# Mutating a minibinder against NADPH-dependent 7-cyano-7-deazaguanine reductase

The surface this binder covers is an exposed β-strand edge, flanked by loops and the acidic start of a helix. It belongs to NADPH-dependent 7-cyano-7-deazaguanine reductase from Bacteria candidate phyla. All structures and binding outcomes here are computed, and none comes from an experiment.

Target sequence, possibly one domain of the protein: MSDTTFKQYEENEDYKERSASEIRSEIKKEAPLLSFEFQEQGEGEHWVTIASPEFTAICPFSNWPDFGSVEIQYVPNKKCLELKSFKIYINSYRNVKVFHETVTEIIFADFLEAVEPKKAKIVVDMNVRGNIKTICKKYYNCLDTSN

Starting binder, 63 residues: QRRRKVSIIIDEMKILDNGWLYVRITIRDENGNEISEMIYFFPPGIDEEDLEDYLARIRERFQ

Co-folded model of the target and the binder:
Amino acid sequence: MSDTTFKQYEENEDYKERSASEIRSEIKKEAPLLSFEFQEQGEGEHWVTIASPEFTAICPFSNWPDFGSVEIQYVPNKKCLELKSFKIYINSYRNVKVFHETVTEIIFADFLEAVEPKKAKIVVDMNVRGNIKTICKKYYNCLDTSN
Amino acid sequence: QRRRKVSIIIDEMKILDNGWLYVRITIRDENGNEISEMIYFFPPGIDEEDLEDYLARIRERFQ
């Protein structure tokens, strides 16, 4: 019996985004972000930039891979991000179906937990695929607000 | 949860020299501080209804 329906083909293109907590839990098992101790001697802000120009994840709607870059800039407090773990962590997203806005939240949350910086900024800059260009940014300041 | 404590604002929308539509959206906390920024570039000639549908779906993901 070769019974094929329109709904079967349409539903193969539908995607339910997995929850952010499920994605974070799975990635922490296999590719956790690591940090190492850093002693800062108190004057001025010491900014660190970490970037991966080869970020890939799966578009939830099209099931096609999206390509882009991830850059994190931060002022360390007592820890710095360990770069080998960052490379492995970023590569772990290659088969994850997630919106660009959501993955930005996830990566930044994991970074903040691992490094506990004074200040940080993430930029997820995705190449044009499927007619739209997206750049997502998020900011953190441990002092949070002067106001 | 926390999604109800933020505001989502279209800060800028303009047509660039190359004909693409630039849209800047910020997410602000209860104190008005910018905590997230999303920049979208839509191709020339995007239908206004398609644009509004896309923006509405973005708002749903943050509410």

The binder's third strand pairs with the target's edge through backbone hydrogen bonds to target Lys133, Ile135, Lys137 and Tyr139, while its helix lies against target Phe99, Glu101 and Ile132. Each mutant is made from the current lead, initially the starting binder, and compared with it.

1. What does I39A do in the middle of the pairing strand? It is predicted to be strongly deleterious and is dropped. Binder Ile39 makes a backbone hydrogen bond with target Ile135, but with alanine the binder cannot be placed reliably. Alanine has the same backbone groups, so the likely loss is the bulk and strand preference of the larger side chain.

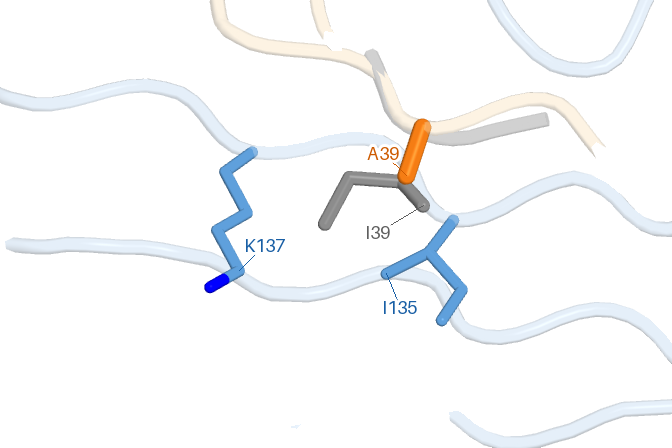
I39A beside target Ile135 and Lys137, with the old side chain gray, the new one orange and target residues blue. Here and below, any dashes link polar atoms that lie close in one sampled model; only those that persist from model to model count as bonds in the text.

2. How does I35Y fare at the start of that strand? Predicted affinity is higher, and this mutant becomes the current lead. Binder Tyr35 keeps the backbone hydrogen bond to target Tyr139 and also rests against that residue. The added aromatic contact may outweigh the loss of the salt bridge between binder Glu37 and target Lys137.

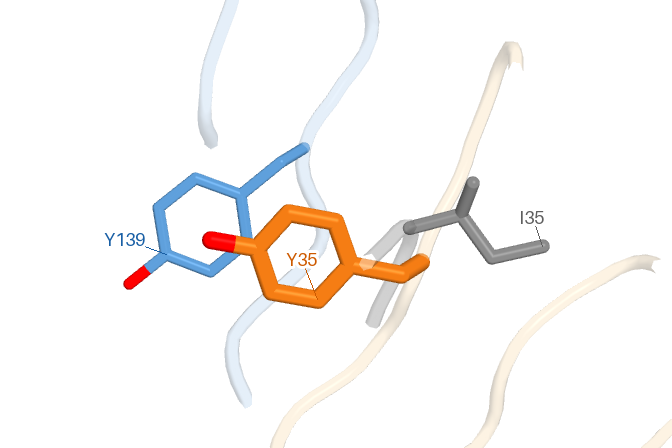
I35Y beside target Tyr139.

3. What if the reversal Y35I comes with F62L in the helix? The pair is predicted to be beneficial and is carried forward. Binder Ile35 gives up the packing against target Tyr139, the Glu37 salt bridge returns, and Leu62 touches target Glu101 where phenylalanine touched Glu101 and Glu105. Only F62L now differs from the start, so it accounts for the net gain, perhaps because leucine fits more easily beside these acidic residues.

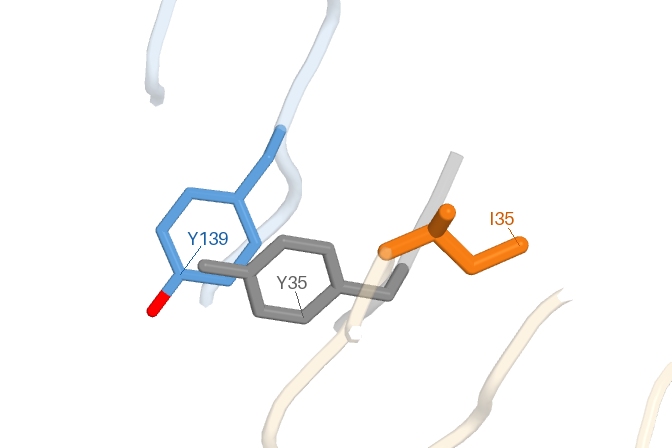
Y35I beside target Tyr139.

4. What comes of N33R in a loop, together with I58V in the helix? Predicted affinity is higher, and both mutations join the current lead. Binder Asn33 only grazes target Asp144, whereas the longer, positive arginine lies against it and forms a salt bridge. Binder position 58 scarcely reaches target Glu101 either way. The bridge is the likelier cause, though neither mutation is tested alone.

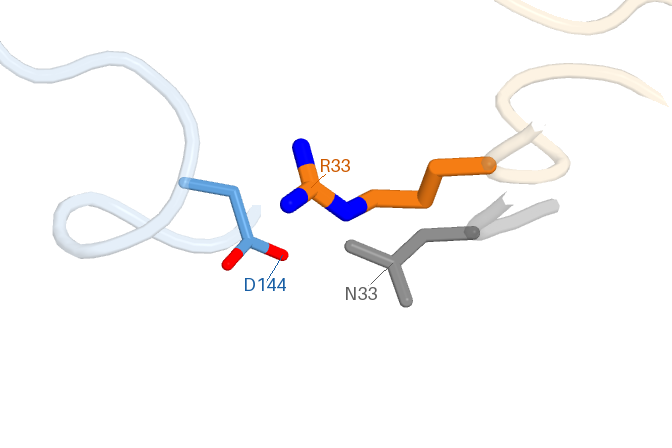
N33R beside target Asp144.

5. How does the helix take D53F and R61M? Predicted affinity is much lower, so neither is kept. Binder Met61 still lies against target Phe99 and touches Glu101, but it cannot replace arginine's salt bridge to that glutamate. Binder position 53 has no lasting target contact before or after. The lost charge pair probably contributes.

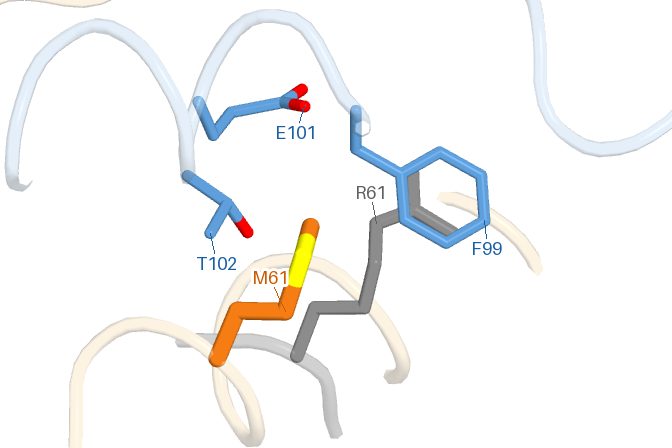
R61M with target Phe99, Glu101 and Thr102.

6. What is the effect of I27Q in the second strand? It is predicted to be neutral, and the current lead stands. Binder Ile27 makes no consistent contact with the target. In the mutant, Gln27 brushes target Lys138 and binder Ser36 settles against the same lysine, but these peripheral contacts seem to add little.

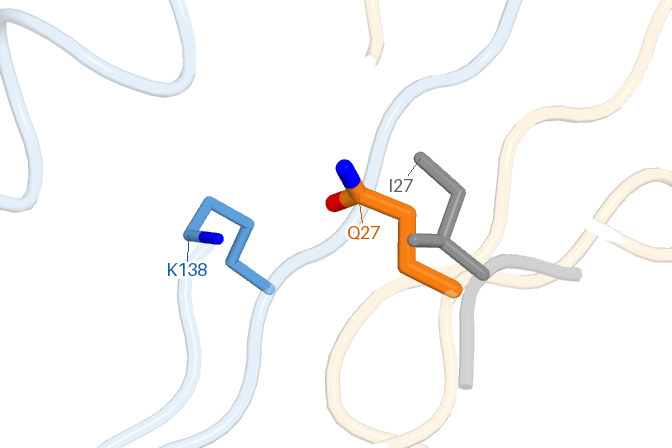
I27Q beside target Lys138.

7. What happens with E37Q and Y40W, both on the pairing strand? The combination is predicted to be strongly deleterious and is discarded. Binder Gln37 keeps its backbone pairing but loses the salt bridge to target Lys137 and the hydrogen bond to Tyr139. Binder Trp40 touches target Glu101 and Thr134 without tyrosine's hydrogen bond to Glu101. New packing elsewhere apparently cannot make up for these polar contacts.

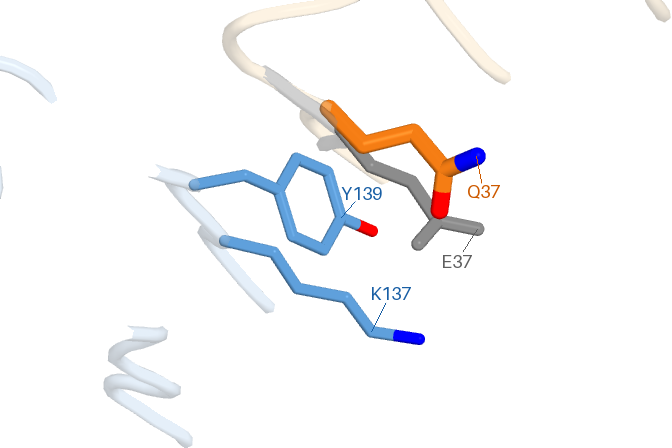
E37Q with target Lys137 and Tyr139.

8. How does D50Q fare in the helix? Predicted affinity is about the same, and the mutation is not kept. Binder Asp50 skims target Asp3, while Gln50 skims Phe6 and Lys7. Trading one faint contact near the target's N-terminus for another plausibly changes little.

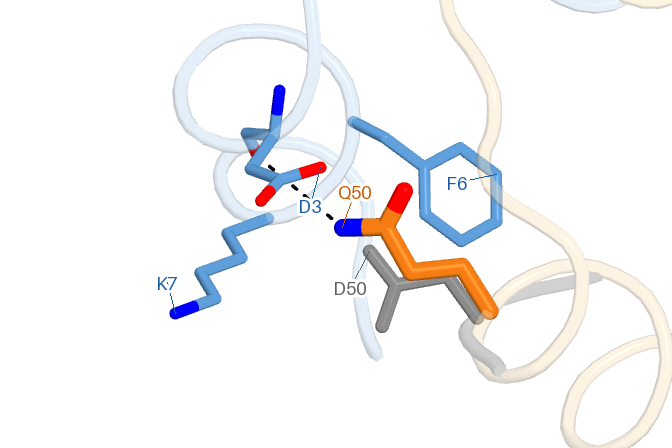
D50Q with target Asp3, Phe6 and Lys7, the old binder overlaid on the new pose.

9. What follows from restoring two starting residues with R33N and L62F? Predicted affinity is far lower, and the current lead stays. Binder position 33 loses its salt bridge to target Asp144. Binder Phe62 still touches target Glu101, but binder Met38 no longer does. This agrees with the earlier gains, without showing how the cost divides between the two mutations.

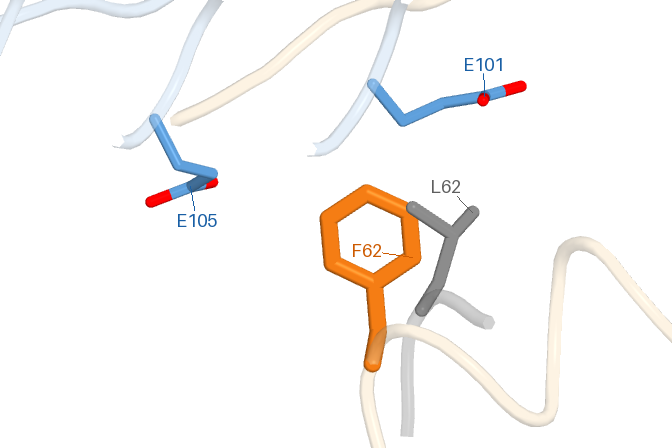
L62F with target Glu101 and Glu105.

10. What does R61M do alone? It is predicted to be deleterious and is dropped. Methionine again keeps the contact with target Phe99 and forfeits the salt bridge to Glu101, suggesting that this glutamate needs a positive partner. The penalty is smaller than in mutant 5, so D53F probably adds a cost there that its contacts do not explain.

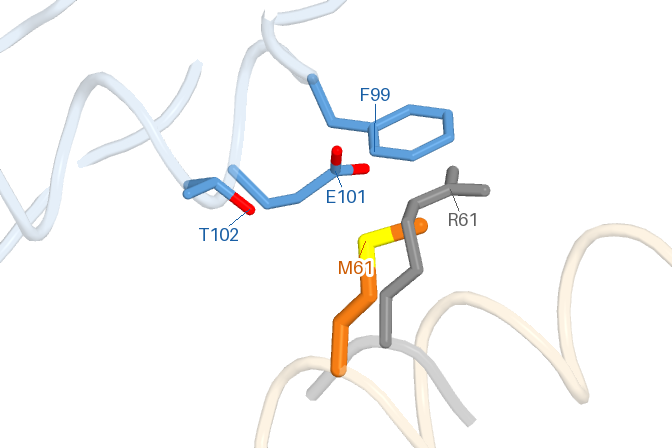
R61M beside target Phe99, Glu101 and Thr102.

11. What about R2K and E34V in loops, with S36G in the pairing strand? Together they are predicted to be beneficial, and all three enter the current lead. Binder position 2 stays off the target, Val34 rests on target Tyr139 as glutamate did, and Gly36, like serine, only grazes target Lys137, Lys138 and Tyr139. Binder Glu37 even loses its salt bridge to target Lys137, so the contacts leave this gain unexplained.

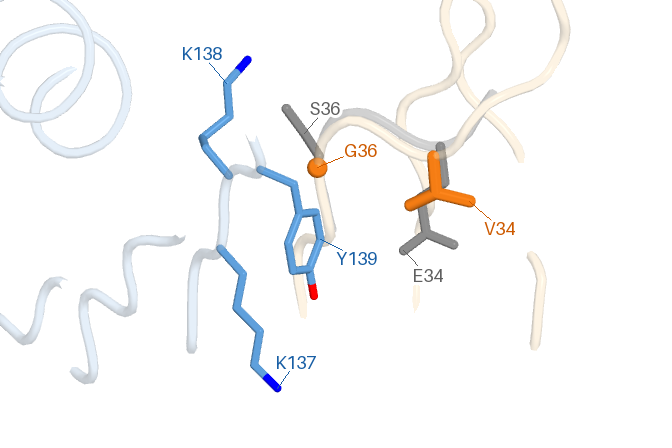
S36G and E34V with target Lys137, Lys138 and Tyr139.

12. What does adding a hydroxyl through F41Y do? This strand mutation is predicted to be neutral and is left out. Either ring lies against target Lys133, with the backbone hydrogen bond intact. The hydroxyl finds no target partner, which may be why it makes no difference.

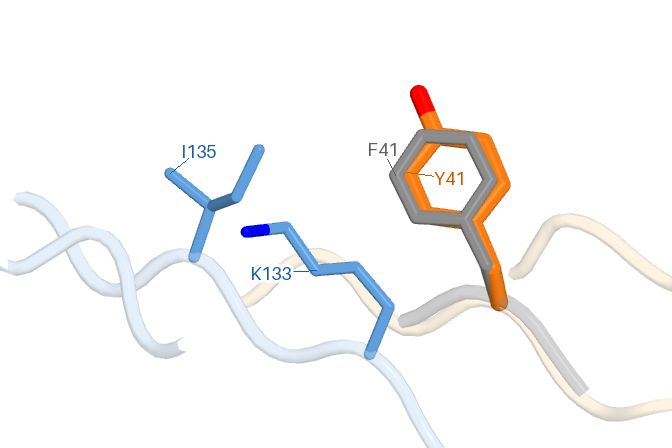
F41Y with target Lys133 and Ile135.

13. And if F41Y is combined with D50Q? Predicted affinity is essentially unchanged, and the current lead remains. Binder Tyr41 preserves the contacts with target Lys133. In the current lead, Asp50 rests against target Thr4 and Phe6, and Gln50 lets go of both, so that patch appears dispensable.

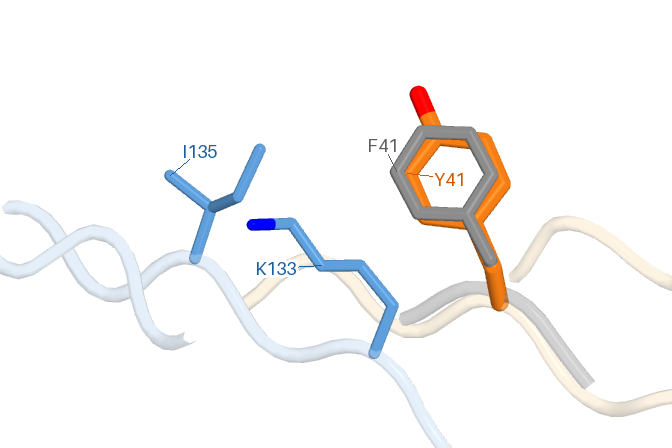
F41Y beside target Lys133 and Ile135.

14. How do E37M in the strand and L62E in the helix fare together? They are predicted to be strongly deleterious and are not kept. Binder Met37 retains backbone pairing with target Lys137 but loses the hydrogen bond to Tyr139. Binder Glu62 gives up leucine's contact with target Glu101 and puts a negative charge near Glu105. Both the missing bond and the repulsion could contribute.

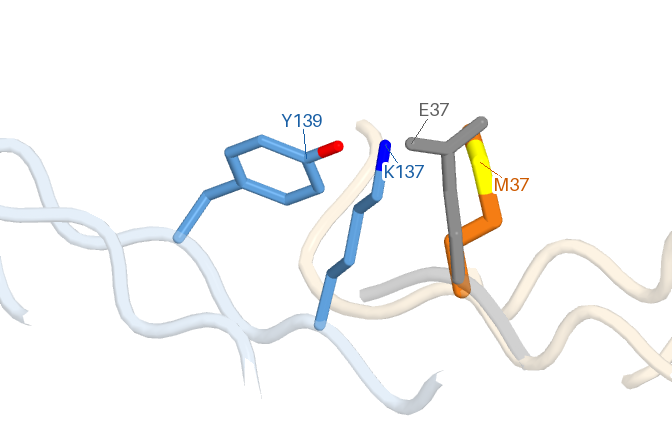
E37M with target Lys137 and Tyr139.

15. What results from V34I, I39Y and R61E, spread over loop, strand and helix? The set is predicted to be neutral and is not adopted. Binder Ile34 stays on target Tyr139, and Tyr39 keeps the contacts with target Ile135 while reaching Lys137. Binder Glu61 trades the salt bridge to target Glu101 for a hydrogen bond to Thr102. Binder Arg57 takes over that bridge, which may explain why a charge reversal is tolerated here when R61M is not.

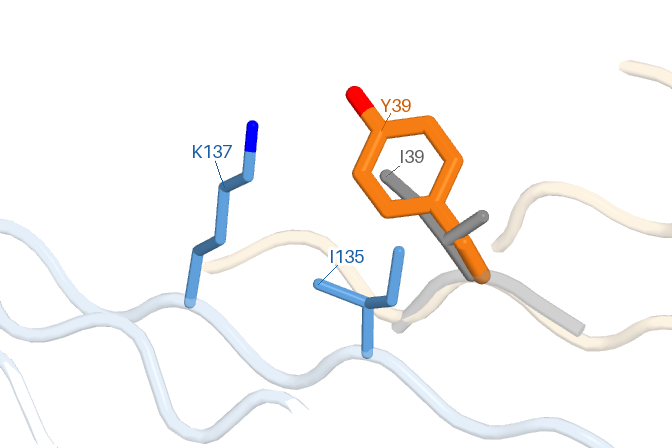
I39Y with target Ile135 and Lys137.

16. What happens when W20R, in the second strand, accompanies F41Y and D50Q? Predicted affinity stays level, and the current lead is retained. Binder Arg20 donates a hydrogen bond to the backbone of target Asn131, which tryptophan hardly reaches, while the other mutations behave as in mutant 13. The new bond may do little more than replace one with water.

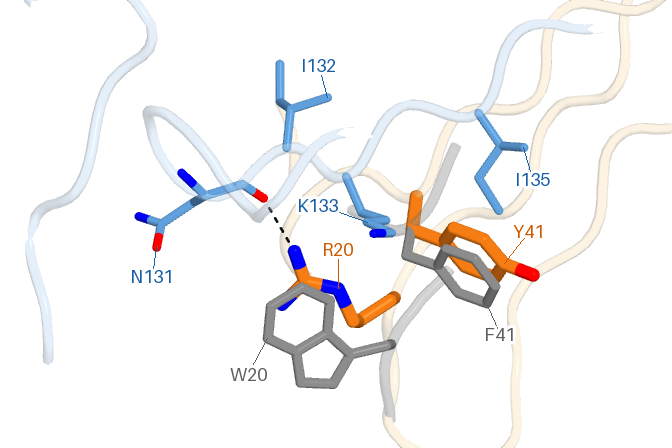
F41Y and W20R with target Asn131, Ile132, Lys133 and Ile135.

17. How does Y40W fare alongside the loop mutation D47F? Predicted affinity is much lower, and both are dropped. Binder Trp40 stays against target Thr134 but loses tyrosine's hydrogen bond and packing with Glu101. Binder position 47 loses only a faint contact with target Ser2. Both mutants containing Y40W lose the same bond, which points to the tyrosine hydroxyl, although neither isolates it.

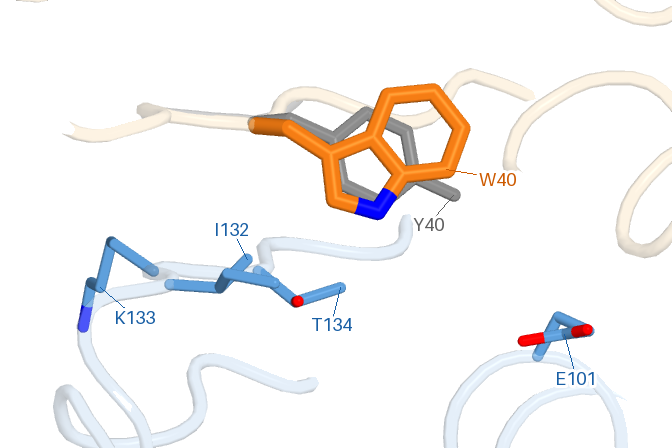
Y40W with target Glu101, Ile132, Lys133 and Thr134.

18. What if three isoleucines turn polar through I9R, I27Q and I46T? The trio is predicted to be neutral and is set aside. Binder positions 9, in the first strand, and 46, in a loop, remain without stable target contacts. Binder Gln27 gains a hydrogen bond to target Lys138, but as in mutant 6, reaching this lysine seems to count for little.

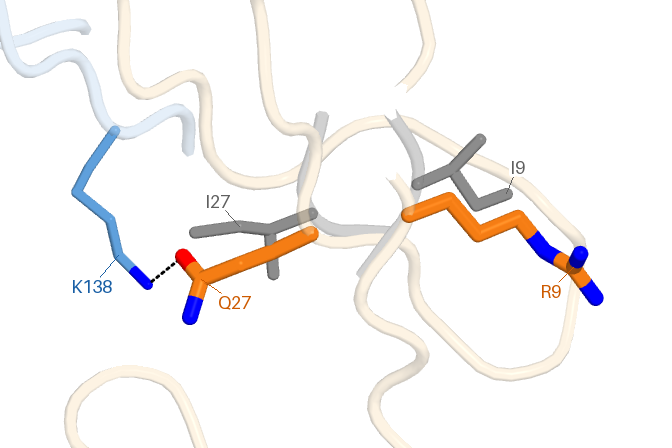
I27Q and I9R with target Lys138.

19. What do R33K in the loop and M38Q in the pairing strand do? The pair is predicted to be deleterious and is not kept. Binder Lys33 preserves the salt bridge to target Asp144, and Gln38 touches target Glu101 and Cys136 as methionine does. The contacts reveal no cause, though glutamine may suit that packing site less well, or lysine may be an imperfect substitute for arginine.

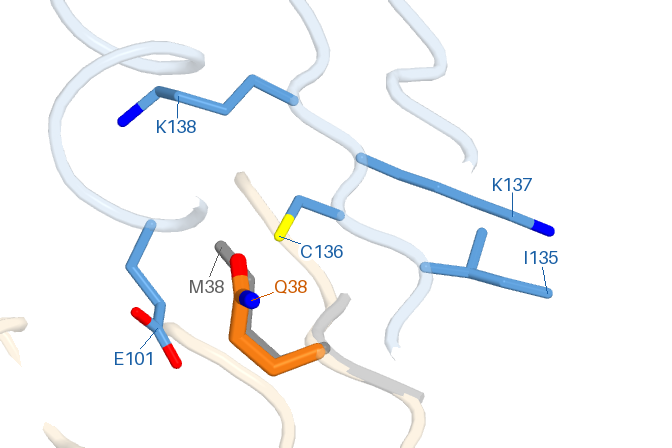
M38Q with target Glu101, Ile135, Cys136, Lys137 and Lys138.

The best design overall is mutant 11, which carries R2K, N33R, E34V, S36G, I58V and F62L. Its predicted affinity is much higher than the starting binder's, and its interface is modelled with confidence.

Final binder: QKRRKVSIIIDEMKILDNGWLYVRITIRDENGRVIGEMIYFFPPGIDEEDLEDYLARVRERLQ

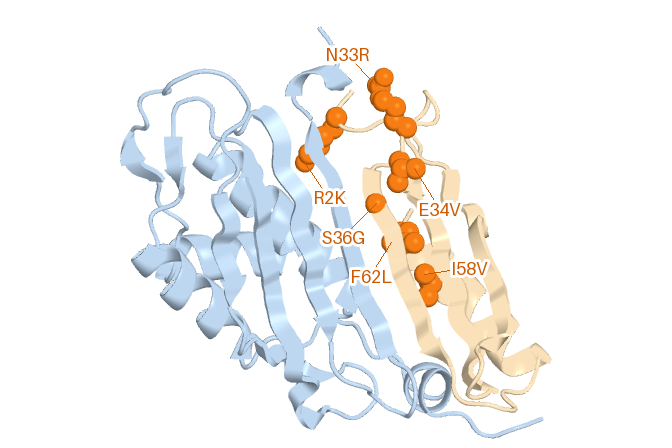
The whole final complex, with the target pale blue, the binder pale orange and side chains that differ from the start as orange spheres.

Against this target, the predictions favor a strand whose positions 35, 37, 39 and 41 pair with the backbone of target Tyr139, Lys137, Ile135 and Lys133. Binder position 39 appears to need bulk, as in isoleucine, and position 41 accepts phenylalanine or tyrosine. Evidence from combined mutations supports binder Glu37 for its hydrogen bond to target Tyr139, Met38 against target Cys136, and Arg33 opposite target Asp144.

Around target Glu101, the predictions favor a hydroxyl from binder Tyr40, leucine at position 62, and a positive partner, normally Arg61 although Arg57 may substitute. They argue against alanine at binder position 39 and against leaving target Glu101 without a countercharge. Less directly, they also disfavor tryptophan at binder position 40, an uncharged residue at 37 and an acidic one at 62. Extra polar contacts with target Asn131 or Lys138 bring no predicted gain.